User: The target is the DUF2200 domain-containing protein from Cyclobacterium qasimii: MHQVIEWLTGYDEKQQQALIASKATFETFFQQATLNPNVHLIKGLICGYRVEEITNQLTQQVRWLNKLVDELAKGKKMEKIMRVN

The starting antibody Fv, numbered sequentially along its heavy (H:) and light (L:) chains, is: VH: EVQLVESGGGVVQPGRSLRLSCAASGFTFSSSHMHWVRQAPGKGLEWVAVIWYDGSEKYYADSVKGRFTISRDNSKSTLYLQMNNLRAEDTAVYYCAREELLESGSESLLSQVLDYWGQGTLVTVSS VL: QSVLTQPPSVSAAPGQKVTISCSGSSSIILFYEISWYQQLPGTAPKLLIYDNSSRLSGIPDRFSGSKSGTSATLGITGLQTGDEADYYCGTALSSDEPYVFGGGTKLTVL

A model of the two together, with the target as the first chain:
Amino acid sequence: MHQVIEWLTGYDEKQQQALIASKATFETFFQQATLNPNVHLIKGLICGYRVEEITNQLTQQVRWLNKLVDELAKGKKMEKIMRVN
Amino acid sequence: EVQLVESGGGVVQPGRSLRLSCAASGFTFSSSHMHWVRQAPGKGLEWVAVIWYDGSEKYYADSVKGRFTISRDNSKSTLYLQMNNLRAEDTAVYYCAREELLESGSESLLSQVLDYWGQGTLVTVSS
Amino acid sequence: QSVLTQPPSVSAAPGQKVTISCSGSSSIILFYEISWYQQLPGTAPKLLIYDNSSRLSGIPDRFSGSKSGTSATLGITGLQTGDEADYYCGTALSSDEPYVFGGGTKLTVL
């Protein structure tokens, strides 16, 4: 879990715990993130929509997170979750 | 006024088939994903299936995969559920529901909801 | 086994307040938007709350939603006998199960 969030957002485990403890909004969470440059490679269905087709920026960022978390829960290998160019 | 009206429910024996319809009006049917949700007597809601606005994608709960087929005819604003090889555990009220994307006032996040539901049609599978 | 767990029932007197919980894994509660649905006796479900705390237009402000830790909560104040219903939480979820409901909670107003 923490590794996937770090890949996506640049937050290390301590930063992740602090954001959760402070009850940061998704807007704050993503506004302060250093998004992985390969996020455009995240594609596919999550929450009933294709993530690559979402145009609202905050919604797409949250769905990137949801997509990676779902892949981890389904046992996808970490090297497949962490997209490479 | 958004309206969803289910029909086609009835009493059937196990192993038989039934086809449900949901007539939609008051919105642009071809712009919305549509769902079937069922509720066994005295039980909770169980999501059954979704079909995308253009019919291009279909997804099913594990309990109905291979037996149920969701479909739509956008020219008639009608959603369908073909139910084959019915079992006693399929006995339920079947609802059609519209999916919508609603913006939160606090974060500008678009959330998927089931904002309009039909009144349901009862399917009873009994020997 | 529901992904979202609710108590089977809650009760309170008219005019009182009640809360209904919706529990799940931290990955679901932290990262997904929770909606709440009301089902009055003999009727179809109706959307009340979306995105954890946003009320649908026309829903009285005595209905509220919040989220903390591993659970989401529907709060109802100033209970009326007409609030007696089943309440469900729900969320859009995974690639192969796009929507899911909690098991439901029966509210009795005594």

Reply: All structures and binding outcomes here come from computational prediction, not measurement.

User: What does L:p.Leu30Ala do in the first round?

Reply: It is predicted to be damaging. L:Leu30 in CDR-L1 rests against target Ile20, and alanine is probably too short to keep that hydrophobic contact. The variant cannot be placed reliably on the target, so its new contacts are unknown.

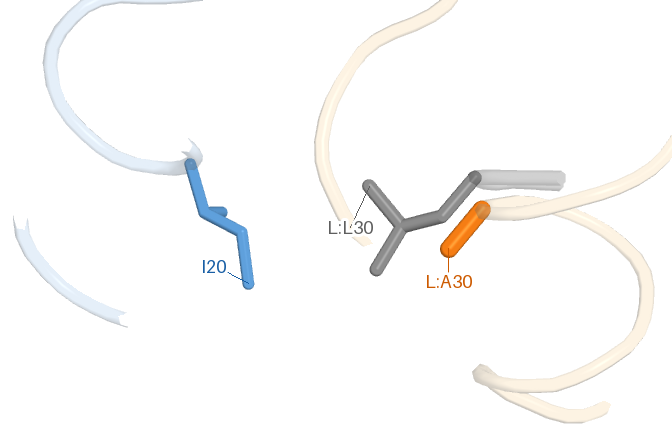
L:p.Leu30Ala near target Ile20, with the old side chain gray, the new one orange and the target blue. The close-ups each come from a single predicted structure, whose polar contacts are dashed; the text follows the consensus of the predictions, so the two can differ.

User: What about H:p.Leu110Gln?

Reply: This substitution is predicted to be advantageous and becomes the baseline. Either residue at this CDR-H3 position lies against target Asn56 and hydrogen-bonds through its backbone to Thr59 and Arg63. An amide may suit these polar neighbors better, though the unchanged contacts do not establish why.

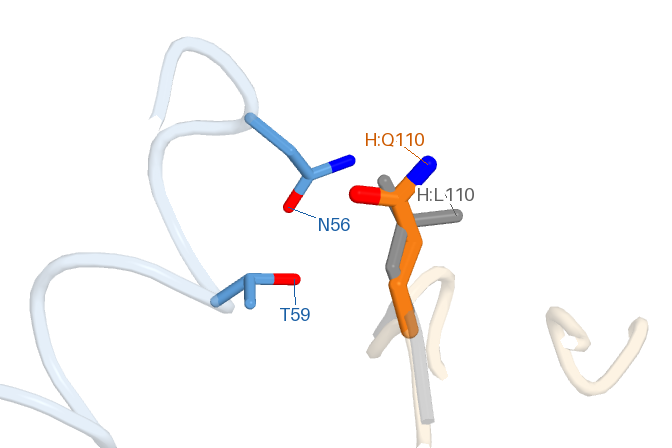
H:p.Leu110Gln with target Asn56 and Thr59.

User: And L:p.Leu93Val?

Reply: The prediction is damaging, so the baseline stays. L:Leu93 in CDR-L3 only grazes target Ile46 and Cys47, while valine grazes Asp70. Such faint contacts explain little, but branching next to the backbone may disturb the loop.

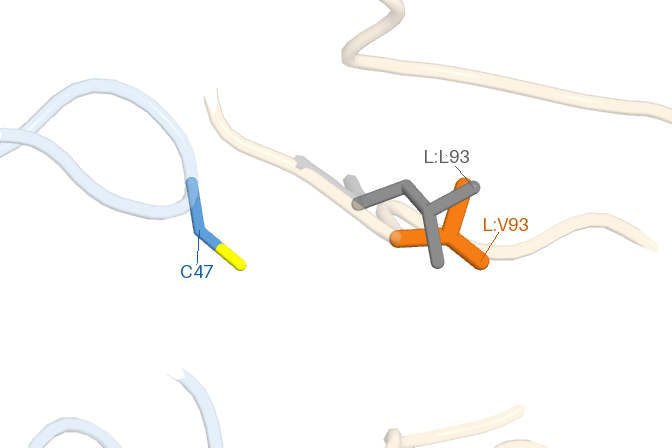
L:p.Leu93Val with target Cys47.

User: How does H:p.Leu109Met fare with L:p.Leu93Ile?

Reply: The pair is predicted to be damaging. H:Leu109 nestles among target Phe26, Leu58, Thr59 and Val62; methionine keeps all but Phe26. L:Ile93 just brushes target Cys47 and Asp70, and H:Gln110 loses its backbone bond to Arg63. Isoleucine branches as valine does, but either substitution could be responsible.

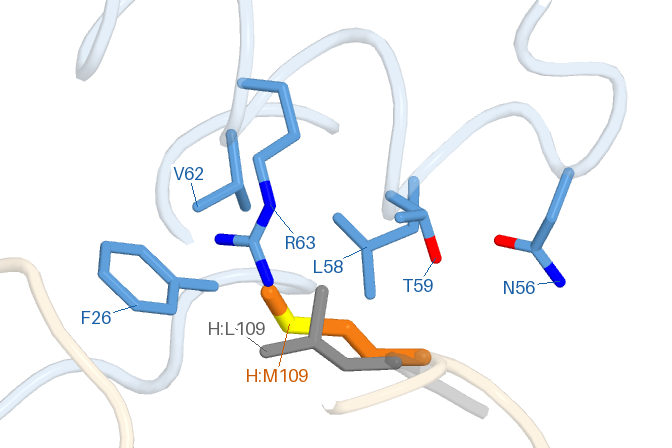
H:p.Leu109Met with target Phe26, Asn56, Leu58, Thr59, Val62 and Arg63.

User: What happens with H:p.Tyr59Leu plus L:p.Tyr32Phe?

Reply: Together they are predicted to be strongly advantageous, and both enter the baseline. H:Leu59 in CDR-H2 keeps the tyrosine's contact with target Leu45. In CDR-L1, L:Phe32 gives up a hydrogen bond to the target Asn66 backbone, stays against Cys47 and Asn66, and adds Val69.

Elsewhere, the L:Ser95 backbone gains a bond to target Asp70, while H:Glu107 loses one to the Phe26 backbone. Less polar side chains plausibly suit Leu45 and Val69, but the credit cannot be divided.

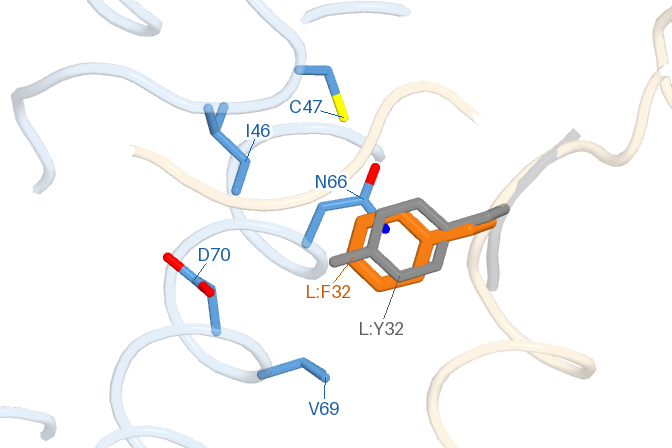
L:p.Tyr32Phe with target Ile46, Cys47, Asn66, Val69 and Asp70.

User: What does L:p.Ala92Val bring?

Reply: It is predicted to be severely damaging. Valine still meets target Cys47, as this CDR-L3 alanine does, but H:Leu59 loses Leu45. The extra bulk may crowd the site and shift the binder.

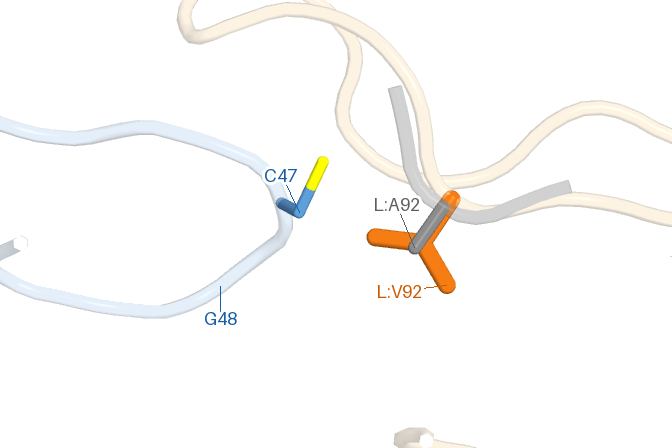
L:p.Ala92Val with target Cys47 and Gly48.

User: And L:p.Phe32Leu with L:p.Pro98Arg?

Reply: This round is predicted to be highly damaging. L:Leu32 merely skims target Cys47 and Asn66, and misses Val69. In CDR-L3, L:Arg98 presses against target Gly48, where proline makes only light contact.

H:Glu107 picks up target Thr25 and L:Ile28 picks up Val69, but H:Leu59 loses Leu45, L:Leu30 loses Ile20, and H:Gln112 loses its bond to Arg63. Either substitution might drive this rearrangement.

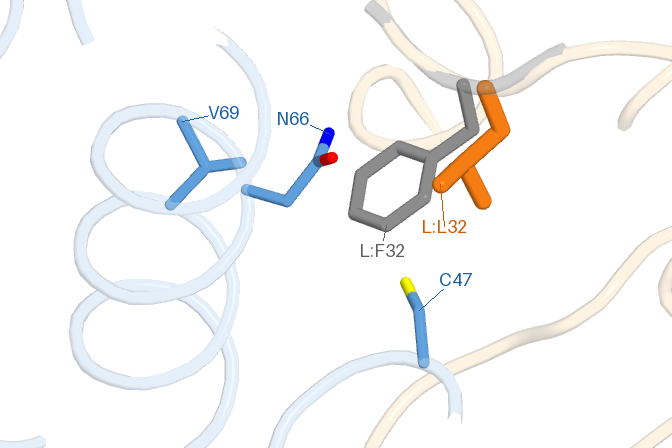
L:p.Phe32Leu with target Cys47, Asn66 and Val69.

User: What about L:p.Pro98Arg alone?

Reply: By itself it is also predicted to be severely damaging. Arginine again leans on target Gly48, and the contacts of H:Leu59 with Leu45 and H:Gln112 with Arg63 disappear. H:His33 replaces H:Trp52 in bonding to the Gly48 backbone, and H:Glu57 settles against Arg50.

Arginine's bulk or the loss of proline's rigidity could be the cause. This substitution could account for the previous result, leaving the effect of L:Leu32 unresolved.

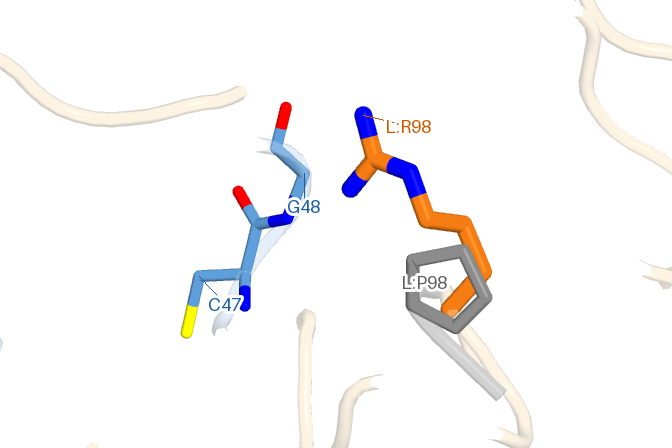
L:p.Pro98Arg with target Cys47 and Gly48.

User: How does L:p.Phe32Ile do?

Reply: The predicted effect is strongly damaging. Phenylalanine covers target Cys47, Asn66 and Val69, whereas isoleucine hardly reaches Asn66. The backbone bond to Cys47 moves from L:Leu93 to L:Ser94, and H:Glu57 comes against Arg50. Hydrophobicity alone seems insufficient here without the reach of a flat ring.

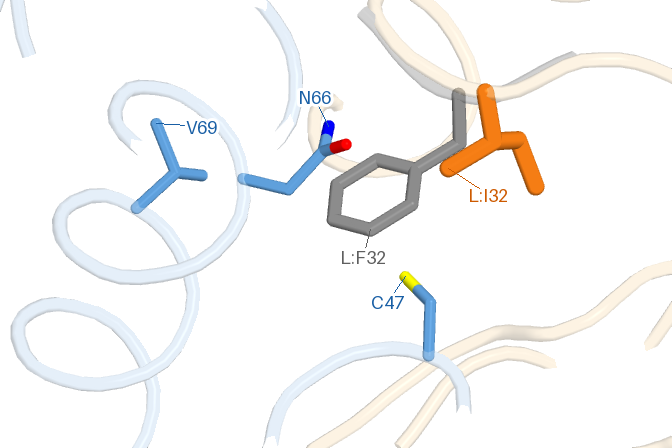
L:p.Phe32Ile with target Cys47, Asn66 and Val69.

User: What follows from H:p.Leu101Phe with L:p.Ala92Lys?

Reply: The combination is predicted to be very damaging. H:Phe101 in CDR-H3 keeps leucine's contact with target Tyr49. L:Lys92 stays against target Cys47 and adds a hydrogen bond to its backbone, while L:Ser95 gains one to Lys74.

However, H:Gln112 loses its bond to target Cys47, H:Gln110 loses its bond to Arg63, and L:Phe32 leaves Val69. Crowding at L:92 would fit the valine result, although H:Phe101 may contribute.

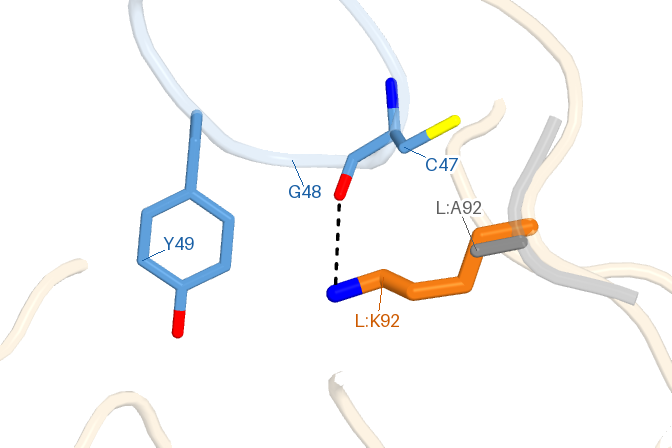
L:p.Ala92Lys with target Cys47, Gly48 and Tyr49.

User: And L:p.Phe32Trp with L:p.Ser94Phe?

Reply: These are predicted to be damaging. Tryptophan preserves the contacts with target Cys47, Asn66 and Val69, and L:Phe94, like serine, only skirts Ile46, Cys47, Asp70 and Lys74. L:Ser95 loses its backbone bond to Asp70, so either larger side chain may be nudging CDR-L3.

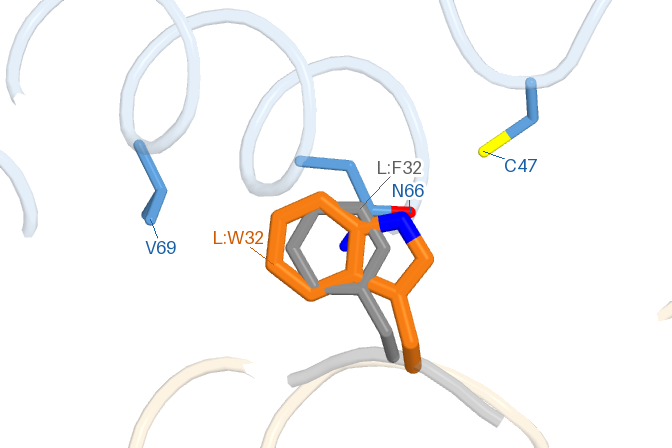
L:p.Phe32Trp with target Cys47, Asn66 and Val69.

User: What does L:p.Pro98Ala do?

Reply: It is predicted to be heavily damaging. Proline brushes target Cys47 and Gly48, and alanine only Gly48. L:Leu93 loses its backbone bond to Cys47 and L:Phe32 loses Val69, though L:Ser95 gains a bond to Lys74. Since both small and large replacements fare badly, proline probably holds the loop in shape.

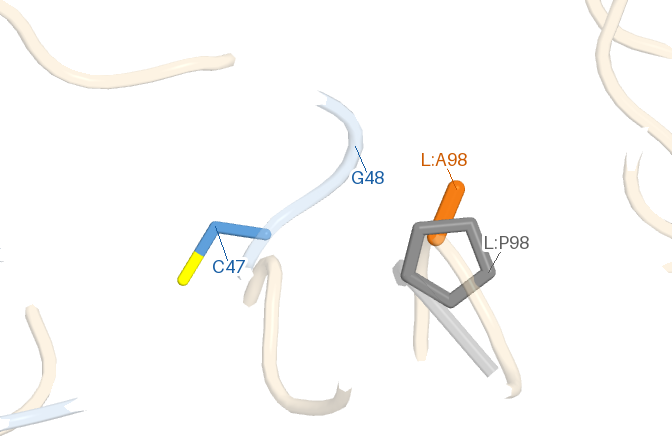
L:p.Pro98Ala with target Cys47 and Gly48.

User: How about H:p.Ser106Gly?

Reply: This one is predicted to be tolerated, with essentially no change, and the baseline stays. Serine and glycine alike make only marginal contact with target Glu27, suggesting that this CDR-H3 side chain contributes little.

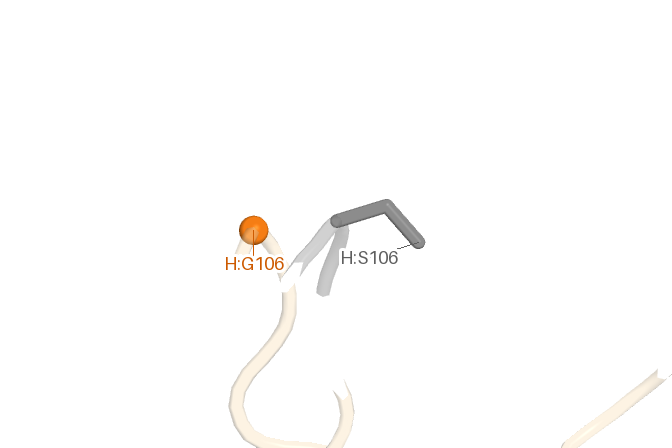
H:p.Ser106Gly, with no target residue close enough to be drawn.

User: And H:p.Glu107Gln?

Reply: It is predicted to be tolerated, about level with the baseline, and is not carried forward. H:Glu107 sits loosely beside target Thr25, Phe26, Glu27 and Leu58. Glutamine lies against Glu27 and bonds to its backbone. Removing a negative charge near an acid looks sensible, yet brings no clear gain.

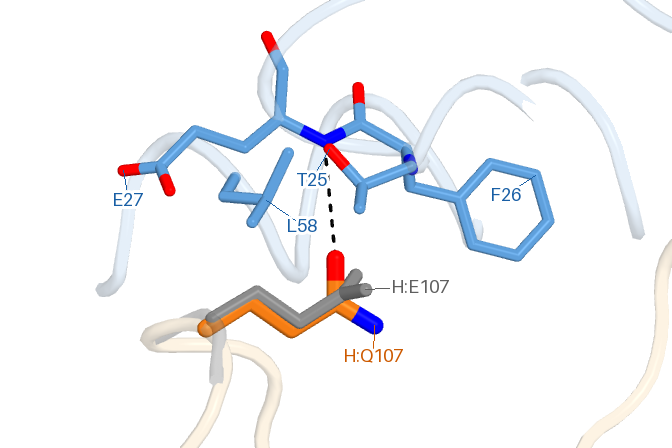
H:p.Glu107Gln with target Thr25, Phe26, Glu27 and Leu58.

User: What is the outcome for L:p.Leu93Phe?

Reply: It is predicted to be advantageous and joins the baseline. L:Phe93 keeps leucine's backbone-to-backbone bond with target Cys47, and L:Ser94 now bonds to that backbone too. The ring gains no evident contact, so the benefit may come through loop shape. Unlike valine and isoleucine, both leucine and phenylalanine are unbranched at the beta carbon.

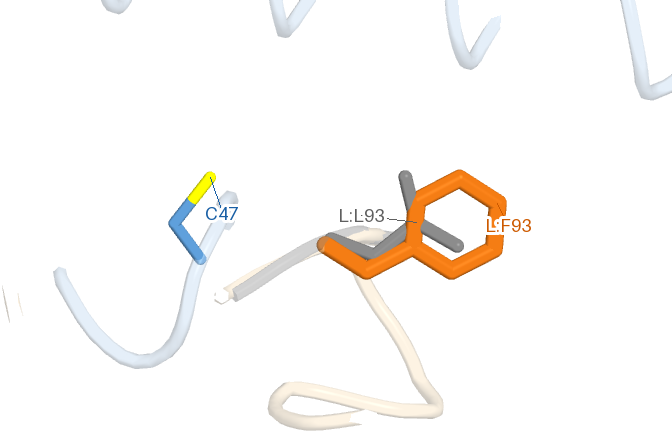
L:p.Leu93Phe with target Cys47.

User: Which design is best overall?

Reply: The one carrying H:p.Tyr59Leu, H:p.Leu110Gln, L:p.Tyr32Phe and L:p.Leu93Phe. Its interface is modelled with confidence, and it is predicted to bind far better than the start.

Its sequence is: VH: EVQLVESGGGVVQPGRSLRLSCAASGFTFSSSHMHWVRQAPGKGLEWVAVIWYDGSEKLYADSVKGRFTISRDNSKSTLYLQMNNLRAEDTAVYYCAREELLESGSESLQSQVLDYWGQGTLVTVSS VL: QSVLTQPPSVSAAPGQKVTISCSGSSSIILFFEISWYQQLPGTAPKLLIYDNSSRLSGIPDRFSGSKSGTSATLGITGLQTGDEADYYCGTAFSSDEPYVFGGGTKLTVL

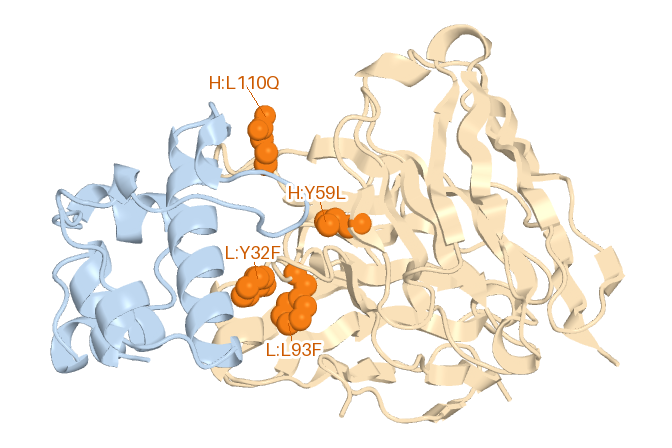
The final complex, with the target pale blue, the binder pale orange and side chains that differ from the start as orange spheres.

User: What does this target want from a binder?

Reply: The predictions favor a close fit around the target loop from Leu45 to Arg50. That means a small alanine at L:92, proline at L:98, and backbone bonds from L:93 and L:94 to Cys47, with phenylalanine preferred at L:93. H:Trp52, H:His33, H:Glu99, H:Leu101 and H:Gln112 surround target Tyr49, and H:Leu59 meets Leu45.

On the target helices, they favor an aromatic ring at L:32, leucine at L:30 against Ile20, and glutamine at H:110. L:Phe31 and H:Leu109 cover hydrophobic patches. Salt bridges join H:Glu57 to target Arg50, L:Glu33 to Arg63 and L:Asp96 to Lys74, though no round tests them.

H:106 and H:107 appear to accept modest changes. The predictions argue against enlarging L:92, replacing L:Pro98, trimming L:Leu30, swapping the L:32 ring for an aliphatic side chain, or putting a beta-branched residue at L:93.